# Nanobody design against a Roseibacillus integrase domain protein

The target was the AP2-like DNA-binding integrase domain-containing protein of Roseibacillus ishigakijimensis.

Target sequence: MKSKPNLTRFTYETAAFEGWRLCISRGGKTFTKYYSDKQFGGPRQSLAAAESKLAALKDLLENSRKMNGKLTQTTIRKAEKLLKEG

Starting nanobody, numbered sequentially rather than by an antibody scheme: QVQLVESGGGLVQAGGSLTLSCVASGRTFSKYSFGWFRQAPGKEREFVAAISRSGGRTNYADSVKGRFTISRDDAKNTVYLQMNSLKPEETAVYYCAAVLIDVWGGSDEFYDYWGQGTQVTVSS

Predicted complex (target, then binder):
């Protein structure tokens, strides 16, 4: 399985982790979450979880208002809470 | 967020040696894996060496094995690249890179944080 935008594939061949990393930056803030194959029941399942979260996070961030090119604290807290769920 | 600053580059004769340093600031140094990459003019950035979070795993590009050594000193928040028996084709900008998980692979996609680079020029 190959990496795609905002989603990096890791395997034990080259890392002490097997799964996907979600990483997205908007308004000067970077949001990251790791999705383990083990925790989600396989590489397709961890990918599906990461893709679902990425889509939700993109929607939140792209529909939010920015203040002076930066995300508001309310948006940051919402995004961080969204990442913690699941 | 981690900030990476490379130093130690310069002009060296073929067969010579250089030590590059990468000082990391921001988040806790011990949480990062590090890599060195290089880019010659007109070429794609290529992998040189990687070191895991503990330092217990290293990996090298085939072209540098036996001549280059990556190391880390957690007390100084510094990663090193010792380069021996340098060749003219190793002229490039050398970049330090970092990631928050334990990685020793050679794909630049694995690394989230990058320094600005230091120029190494090897003359014949």
């Amino acid at each position: 399985m190959k990496s795609k935008p905002n989603l990096t594939r890791f395997t034990y061949e080259t890392a002490a982790f097997e799964g996907w990393r979600l990483c997205i930056s908007r308004g000067g803030k970077t949001f990251t979450k790791y999705y383990s194959d083990k925790q989600f029941g396989g590489p397709r399942q961890s990918l599906a979880a990461a893709e679902s979260k990425l889509a939700a996070l993109k929607d939140l961030l792209e529909n939010s208002r920015k203040m002076n090119g930066k995300l508001t604290q309310t948006t940051i807290r919402k995004a961080e809470k969204l990442l913690k769920e699941g | 967020q981690v900030q990476l600053v490379e130093s130690g580059g310069g002009l060296v004769q073929a067969g010579g040696s250089l030590t590059l340093s990468c000082v990391a600031s921001g988040r806790t140094f011990s949480k990062y894996s590090f890599g060195w990459f290089r880019q010659a003019p007109g070429k794609e950035r290529e992998f040189v060496a990687a070191i895991s979070r503990s330092g217990g795993r290293t990996n090298y590009a085939d072209s540098v094995k036996g001549r280059f050594t990556i190391s880390r000193d957690d007390a100084k928040n510094t990663v090193y690249l010792q380069m021996n028996s340098l060749k003219p084709e190793e002229t490039a900008v050398y970049y330090c890179a970092a990631v928050l998980i334990d990685v020793w692979g050679g794909s630049d996609e694995f690394y989230d944080y990058w320094g600005q680079g230091t120029q190494v020029t090897v003359s014949s």

Every structure and every effect on binding described here was computed, and none was measured.

## The CDR3 tip and its flanks

Step 1 made D102V, W104N and G105Q in the binder's CDR3. Asp102 had lain against target Ala16, with a hydrogen bond between their backbones. Trp104 had covered target Thr14 to Ala16 and hydrogen-bonded to the Glu13 backbone, while both it and Gly105 made backbone bonds with Thr14. In the prediction, these changes appeared to compromise binding severely. No reliable complex emerged, perhaps because so much of the grip on one target loop was altered at once.

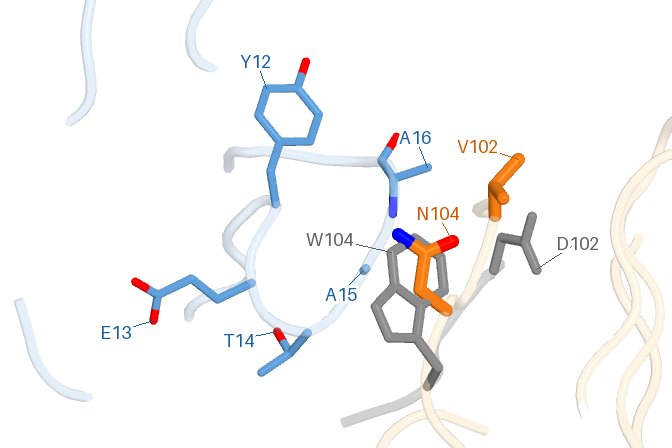
W104N and D102V beside target Tyr12 to Ala16, with old side chains in gray, new ones in orange and target residues in blue. In every panel, a dashed line is a polar contact in that particular model; the description keeps to bonds found in a majority of the models.

Step 2 returned to the starting design with V99I, E109Q and D112I. Val99 had grazed target Arg21 and Tyr34, Glu109 had hydrogen-bonded to Ser3 and, through its backbone, to Arg21, and Asp112 had formed a salt bridge with Arg21. The trio was predicted to make a much tighter binder and was carried forward. Ile99 reached target Phe10, Gln109 kept only the Arg21 bond, and Ile112 settled against Arg21 and Cys23. Burying nonpolar surface may have outweighed the salt bridge, though no change was tested alone.

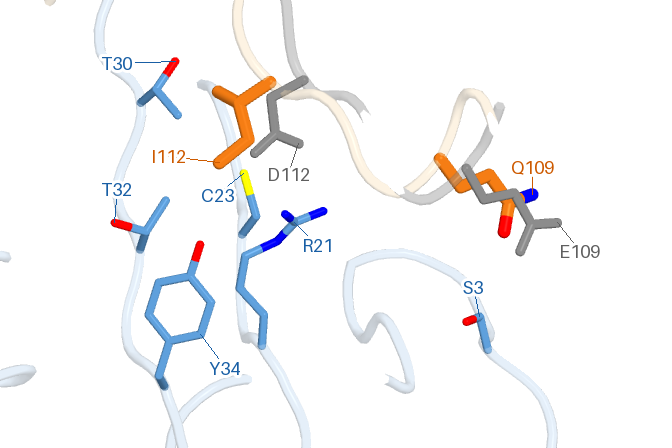
D112I and E109Q with target Ser3, Arg21, Cys23, Thr30, Thr32 and Tyr34.

Step 3 tried I99L, I101V and G105L. Ile99 had rested on target Phe10, Ile101 on Phe10, Phe17 and Tyr34, and Gly105 had bonded to the Thr14 backbone. Predicted affinity trailed far behind that of the best design so far, and the binder could not be placed with confidence. Valine may have underfilled the aromatic patch, or leucine may have strained a turn suited to glycine.

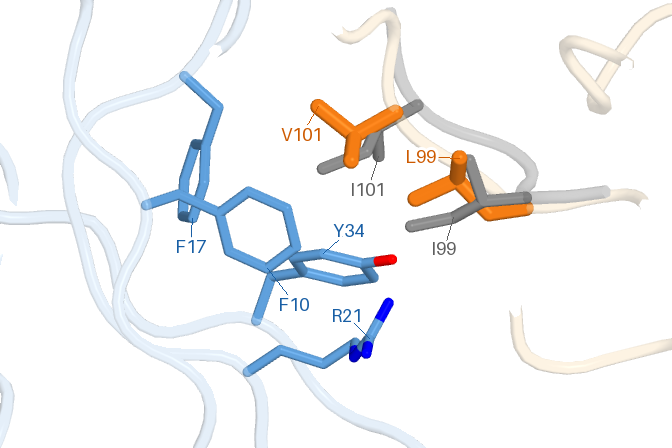
I101V and I99L near target Phe10, Phe17, Arg21 and Tyr34.

## Around the target loop from Glu13 to Ala16

Step 4 made W104T alone. Trp104 had stretched along target Glu13 to Ala16, hydrogen-bonding to the backbones of Glu13 and Thr14. The variant lost a great deal of predicted affinity and had no dependable bound structure. Threonine was probably too small to replace the broad indole ring against this loop.

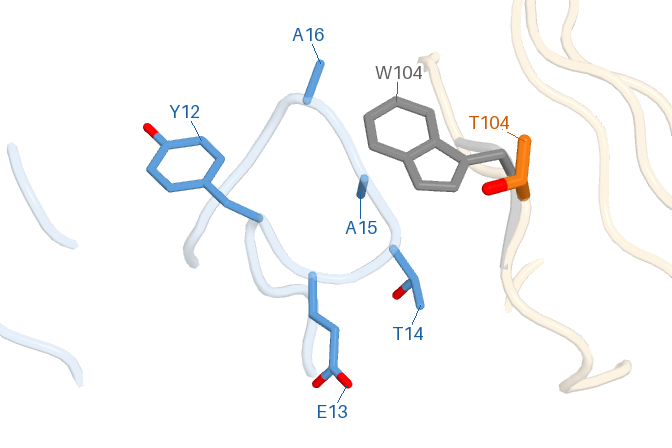
W104T beside target Tyr12 to Ala16.

Step 5 tried W104Y on the same tryptophan. Predicted affinity went down, and the change was dropped. Tyr104 kept the Thr14 backbone bond and still covered target Thr14 to Ala16, but lost its hold on Glu13. Binder Asp102 stopped packing against Ala16 and Phe110 against Thr8, while Gln1 gained a bond to the target's Thr30 backbone. An aromatic ring seemed to do part of the job, with tryptophan's greater area and ring NH likely supplying the rest.

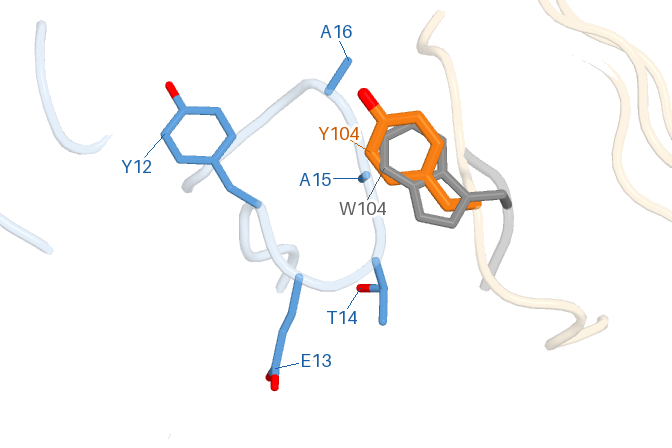
W104Y beside target Tyr12 to Ala16.

Step 6 combined D102S, F110R and I112P. Asp102 had held target Ala16, Phe110 had lain on Thr8 and Phe10 with its backbone bonded to Arg21, and Ile112 had covered Arg21 and Cys23. The modelled association was much weaker than in the best design so far, with no trustworthy binding position. A positive charge near target Arg21 and a proline constraining the backbone were both plausible causes.

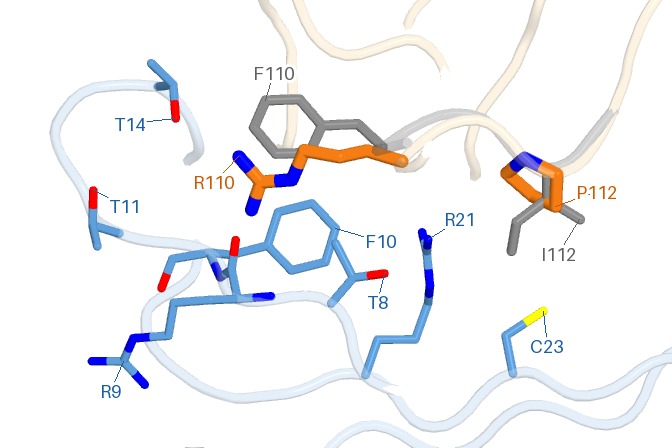
I112P and F110R laid onto the earlier design's pose, near target Thr8, Phe10, Arg21 and Cys23.

Step 7 introduced V103T, W104R and F110M. Val103 and Phe110 had both touched target Phe10, and Trp104 had lined the loop from Glu13 to Ala16. The set appeared to damage predicted binding badly, leaving the complex uncertain. Given steps 4 and 5, removing the tryptophan may have been enough, although the nonpolar cover over Phe10 was probably thinned too.

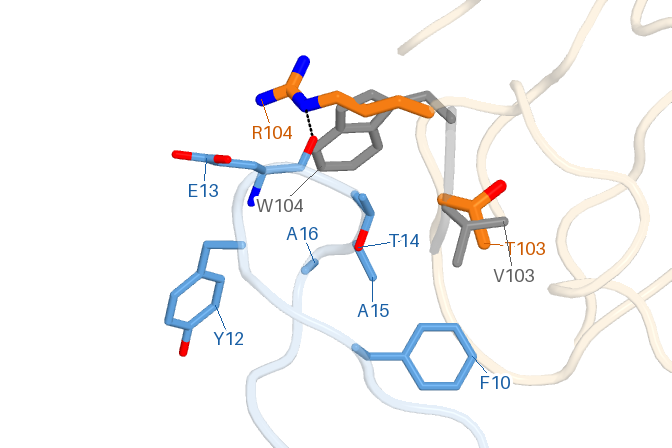
W104R and V103T with target Phe10 and Tyr12 to Ala16.

## The face around target Phe10 and Tyr34

Step 8 made I99V, I101L and V103I. All three old residues had touched target Phe10, and Ile101 had also met Phe17 and Tyr34. The changes were predicted to give a tighter binder, which became the best design so far. The restored Val99 again only brushed Arg21 and Tyr34, Leu101 kept the same aromatic partners, and Ile103 reached Ala15 as well as Phe10. A closer nonpolar fit was the likely reason, and Ile99 had evidently been dispensable in this combination.

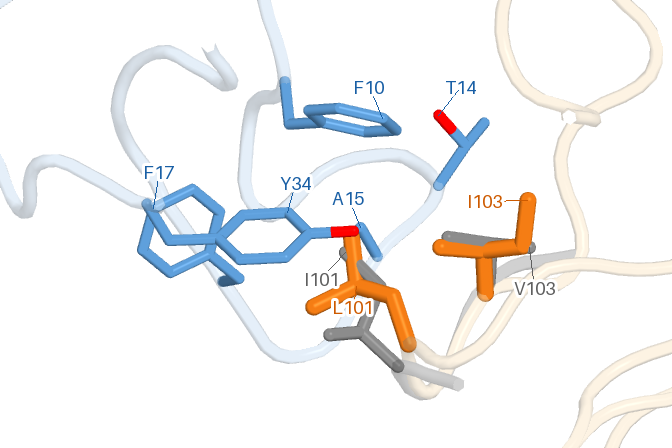
I101L and V103I among target Phe10, Thr14, Ala15, Phe17 and Tyr34.

Step 9 tested L100E, where the leucine had only skimmed target Tyr34. Predicted affinity roughly equalled that of the best design so far, and Leu100 stayed. Glutamate made equally little contact, suggesting that this side chain lay mostly outside the interface, where a charge cost little.

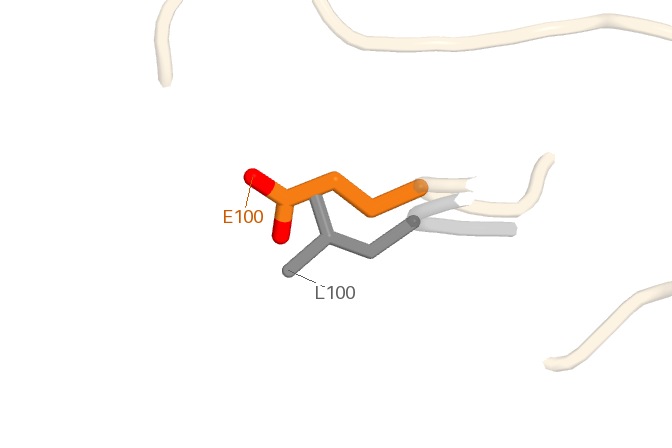
L100E, with no target residue close enough to be drawn.

Step 10 tried I103F on the isoleucine that sat against target Phe10 and Ala15. The variant kept about the same predicted affinity and was not adopted. Phe103 added contact with Thr14, and binder Leu100 and Gln1 gained hydrogen bonds to target Tyr34 and Thr30. However, the bonds from Trp104 to Glu13, Gly105 to Thr14 and Gln109 to Arg21 disappeared. The larger ring seemed to fit by shifting its neighbors, with gains and losses cancelling.

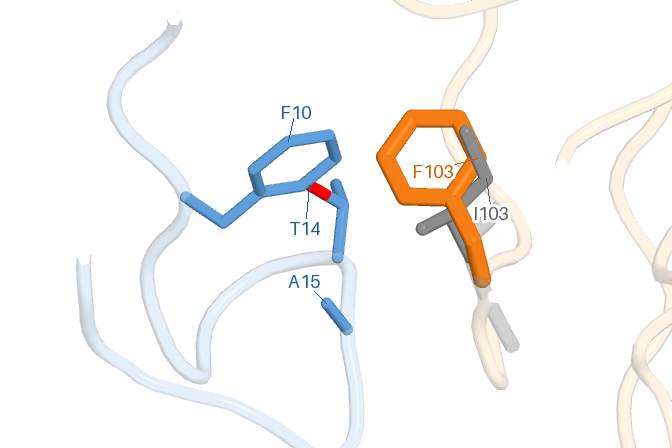
I103F against target Phe10, Thr14 and Ala15.

Step 11 combined L100R, F110Y and I112D. Leu100 had been at the edge of target Tyr34, Phe110 on Thr8 and Phe10, and Ile112 on Arg21 and Cys23. Predicted affinity fell sharply. Arg100 and Tyr110 made the same contacts as their predecessors, while Asp112 exchanged its packing for the original salt bridge with Arg21. Together with step 2, this suggested a preference for nonpolar contact at 112, although the added charge at 100 or hydroxyl at 110 could also have hurt.

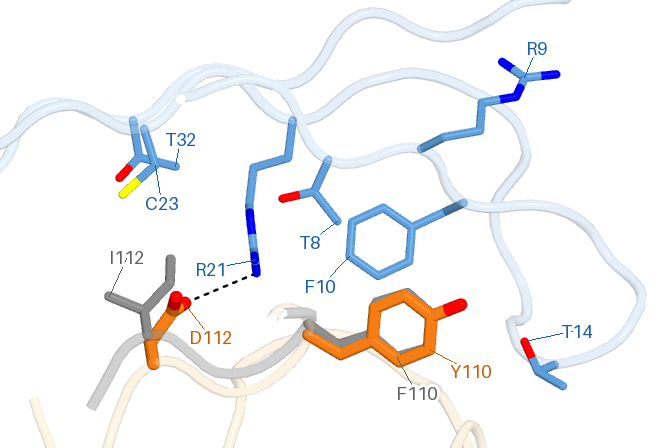
F110Y and I112D near target Thr8, Phe10, Arg21, Cys23 and Thr32.

Step 12 made L101R alone, replacing the leucine nestled among target Phe10, Phe17 and Tyr34. The computed interaction was far weaker than in the best design so far, and no convincing complex formed. Arginine can stack on aromatic rings, but here it probably forced a long, charged group into a space suited to a compact hydrocarbon.

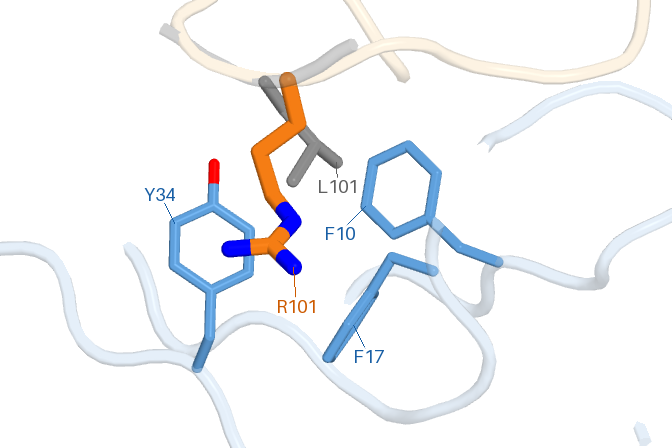
L101R laid onto the earlier design's pose, with target Phe10, Phe17 and Tyr34.

## CDR3 along the target's strands

Step 13 made D108E, at a binder position with no consistent target contact. The change appeared to boost predicted binding and was carried forward. Glu108 had no lasting partner on the target either, so the contacts did not explain the gain. An indirect effect on the shape of CDR3 was possible.

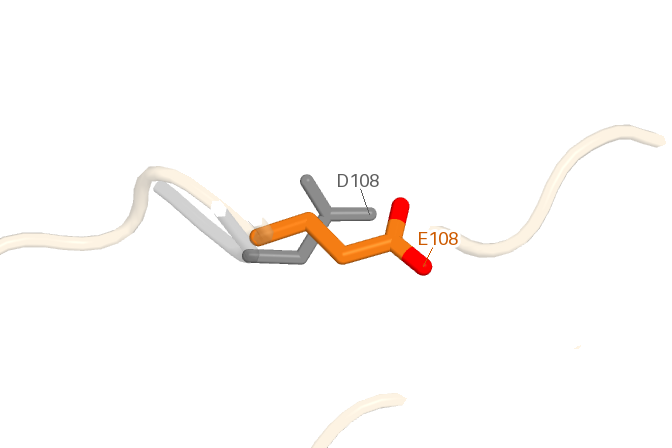
D108E, with no target residue near enough to be shown.

Step 14 tried L100Y, L101V and I103P. Leu100 had grazed target Tyr34, Leu101 had filled the aromatic patch, and Ile103 had met Phe10 and Ala15. The prediction was for a much looser binder. Tyr100 leaned on Tyr34 and Val101 kept all its partners, but Pro103 left Phe10 and only brushed Thr14 and Ala15. Binder Trp104 lost Glu13 and Asp102 lost its packing on Ala16. Proline may have distorted the CDR3 tip, a cost that new contacts from binder Gln1 and Phe110 did not offset.

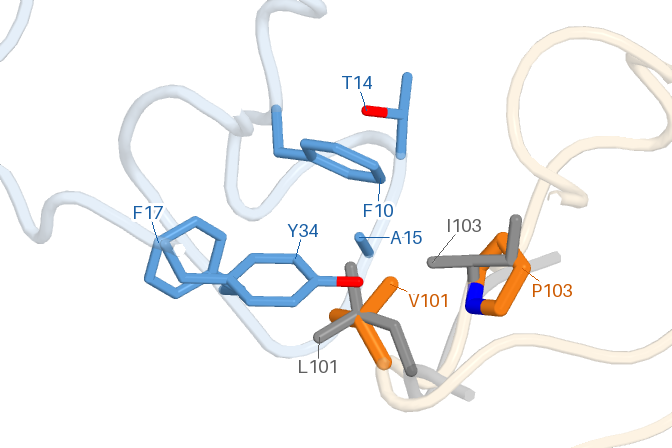
L101V and I103P with target Phe10, Thr14, Ala15, Phe17 and Tyr34.

Step 15 tested L101P, again on the leucine touching target Phe10, Phe17 and Tyr34. Its predicted affinity fell far short of that of the best design so far. Pro101 no longer reached Phe17, and binder Gln109 lost the contacts it had by then formed with target Lys4 and Thr8. The short, rigid ring likely both underfilled the patch and disturbed the rest of CDR3.

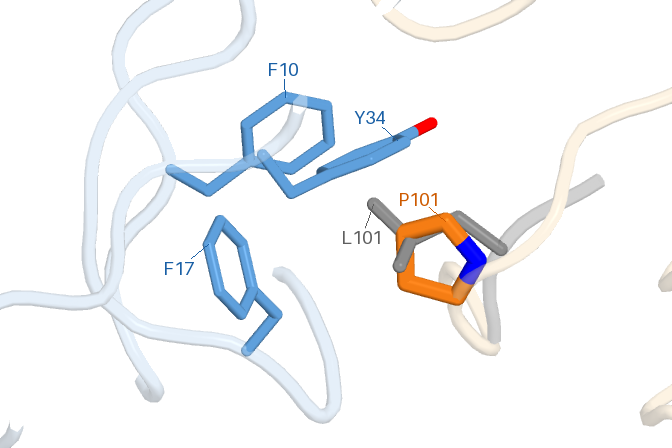
L101P facing target Phe10, Phe17 and Tyr34.

Step 16 made L100F, D102N and F110L. Leu100 had skirted target Tyr34, Asp102 had held Ala16, and Phe110 had spanned Thr8 and Phe10. This variant lost predicted affinity. Phe100 and Asn102 reproduced the old contacts, and Leu110 kept Phe10 and the Arg21 bond but lost Thr8. Neighboring Gln109 also let go of target Lys4 and Thr8. That pattern pointed to the smaller side chain at 110, without isolating it.

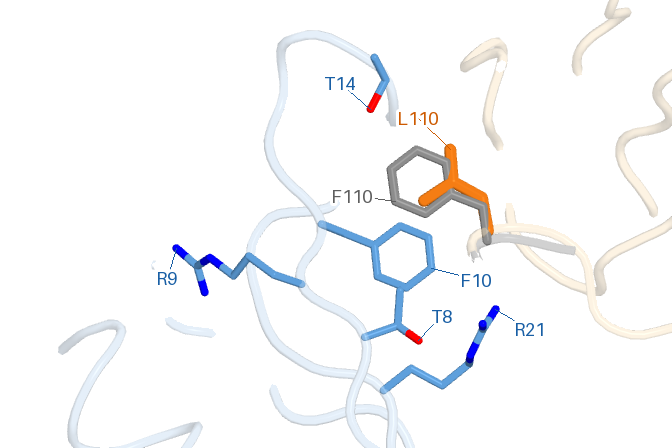
F110L near target Thr8, Arg9, Phe10, Thr14 and Arg21.

Step 17 combined L100S, G105R and I112P. Leu100 had lightly touched target Tyr34, Gly105 had bonded to the Thr14 backbone, and Ile112 had lain on Arg21 and Cys23. Predicted affinity dropped steeply. Ser100 gained a hydrogen bond to Tyr34 and binder Gln1 reached target Lys29 and Thr30, but Arg105 lost the Thr14 bond and Pro112 lost Cys23. The hold of binder residues 102 to 104 on the target loop loosened too, possibly because the turn could not accommodate a side chain at 105.

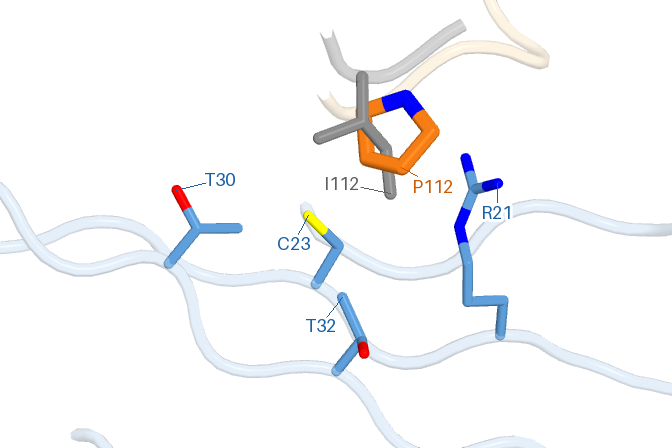
I112P near target Arg21, Cys23, Thr30 and Thr32.

Step 18 introduced L101W, W104K and F110E. Leu101 and Phe110 had shared target Phe10, while Trp104 had covered Glu13 to Ala16. Modelled binding was far weaker than in the best design so far, with no settled position on the target. Tryptophan may have crowded the aromatic patch, and two aromatic contacts had been replaced by charged groups.

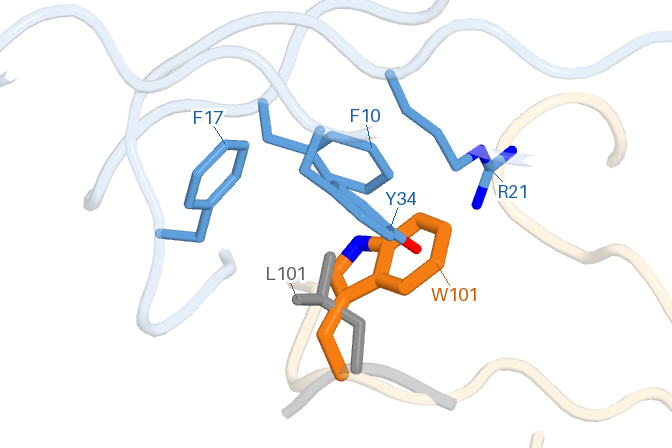
L101W laid onto the earlier design's pose, near target Phe10, Phe17, Arg21 and Tyr34.

## What this target wants from a binder

The best design overall came from step 13 and carried I101L, V103I, D108E, E109Q and D112I. It was predicted to bind far better than the starting nanobody, through a confidently modelled interface.

Final sequence: QVQLVESGGGLVQAGGSLTLSCVASGRTFSKYSFGWFRQAPGKEREFVAAISRSGGRTNYADSVKGRFTISRDDAKNTVYLQMNSLKPEETAVYYCAAVLLDIWGGSEQFYIYWGQGTQVTVSS

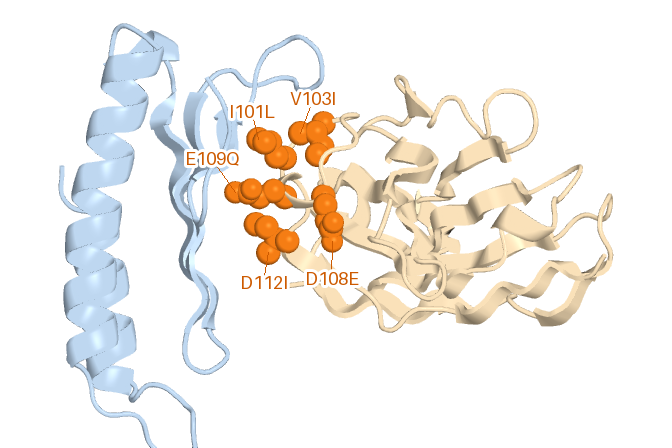
The whole final complex, with the target in pale blue, the binder in pale orange and side chains that differ from the start as orange spheres.

The predictions favored a CDR3 that wrapped nonpolar side chains around target Phe10. Binder position 101 suited a medium aliphatic residue, leucine in the best design, that also reached Phe17 and Tyr34. Position 103 accepted isoleucine or phenylalanine, and the best designs kept Phe110 over Thr8 and Phe10. On the target loop from Glu13 to Ala16, the predictions favored Trp104, supported by backbone bonds from Asp102 and Gly105.

Beside target Arg21 and Cys23, Ile112 was preferred to a salt-bridging aspartate, though only in combined changes. Gln109 ended up hydrogen-bonding to target Lys4, Leu7, Thr8 and Arg21. Glu108 helped for reasons that remained unclear, and position 100 looked peripheral enough to take a glutamate.

The predictions argued most clearly against replacing Trp104 and against arginine or proline at 101. Proline at 103 or 112, bulky residues at 105 and replacements for Phe110 also accompanied predicted losses, but always alongside other changes, so they remained less certain hazards.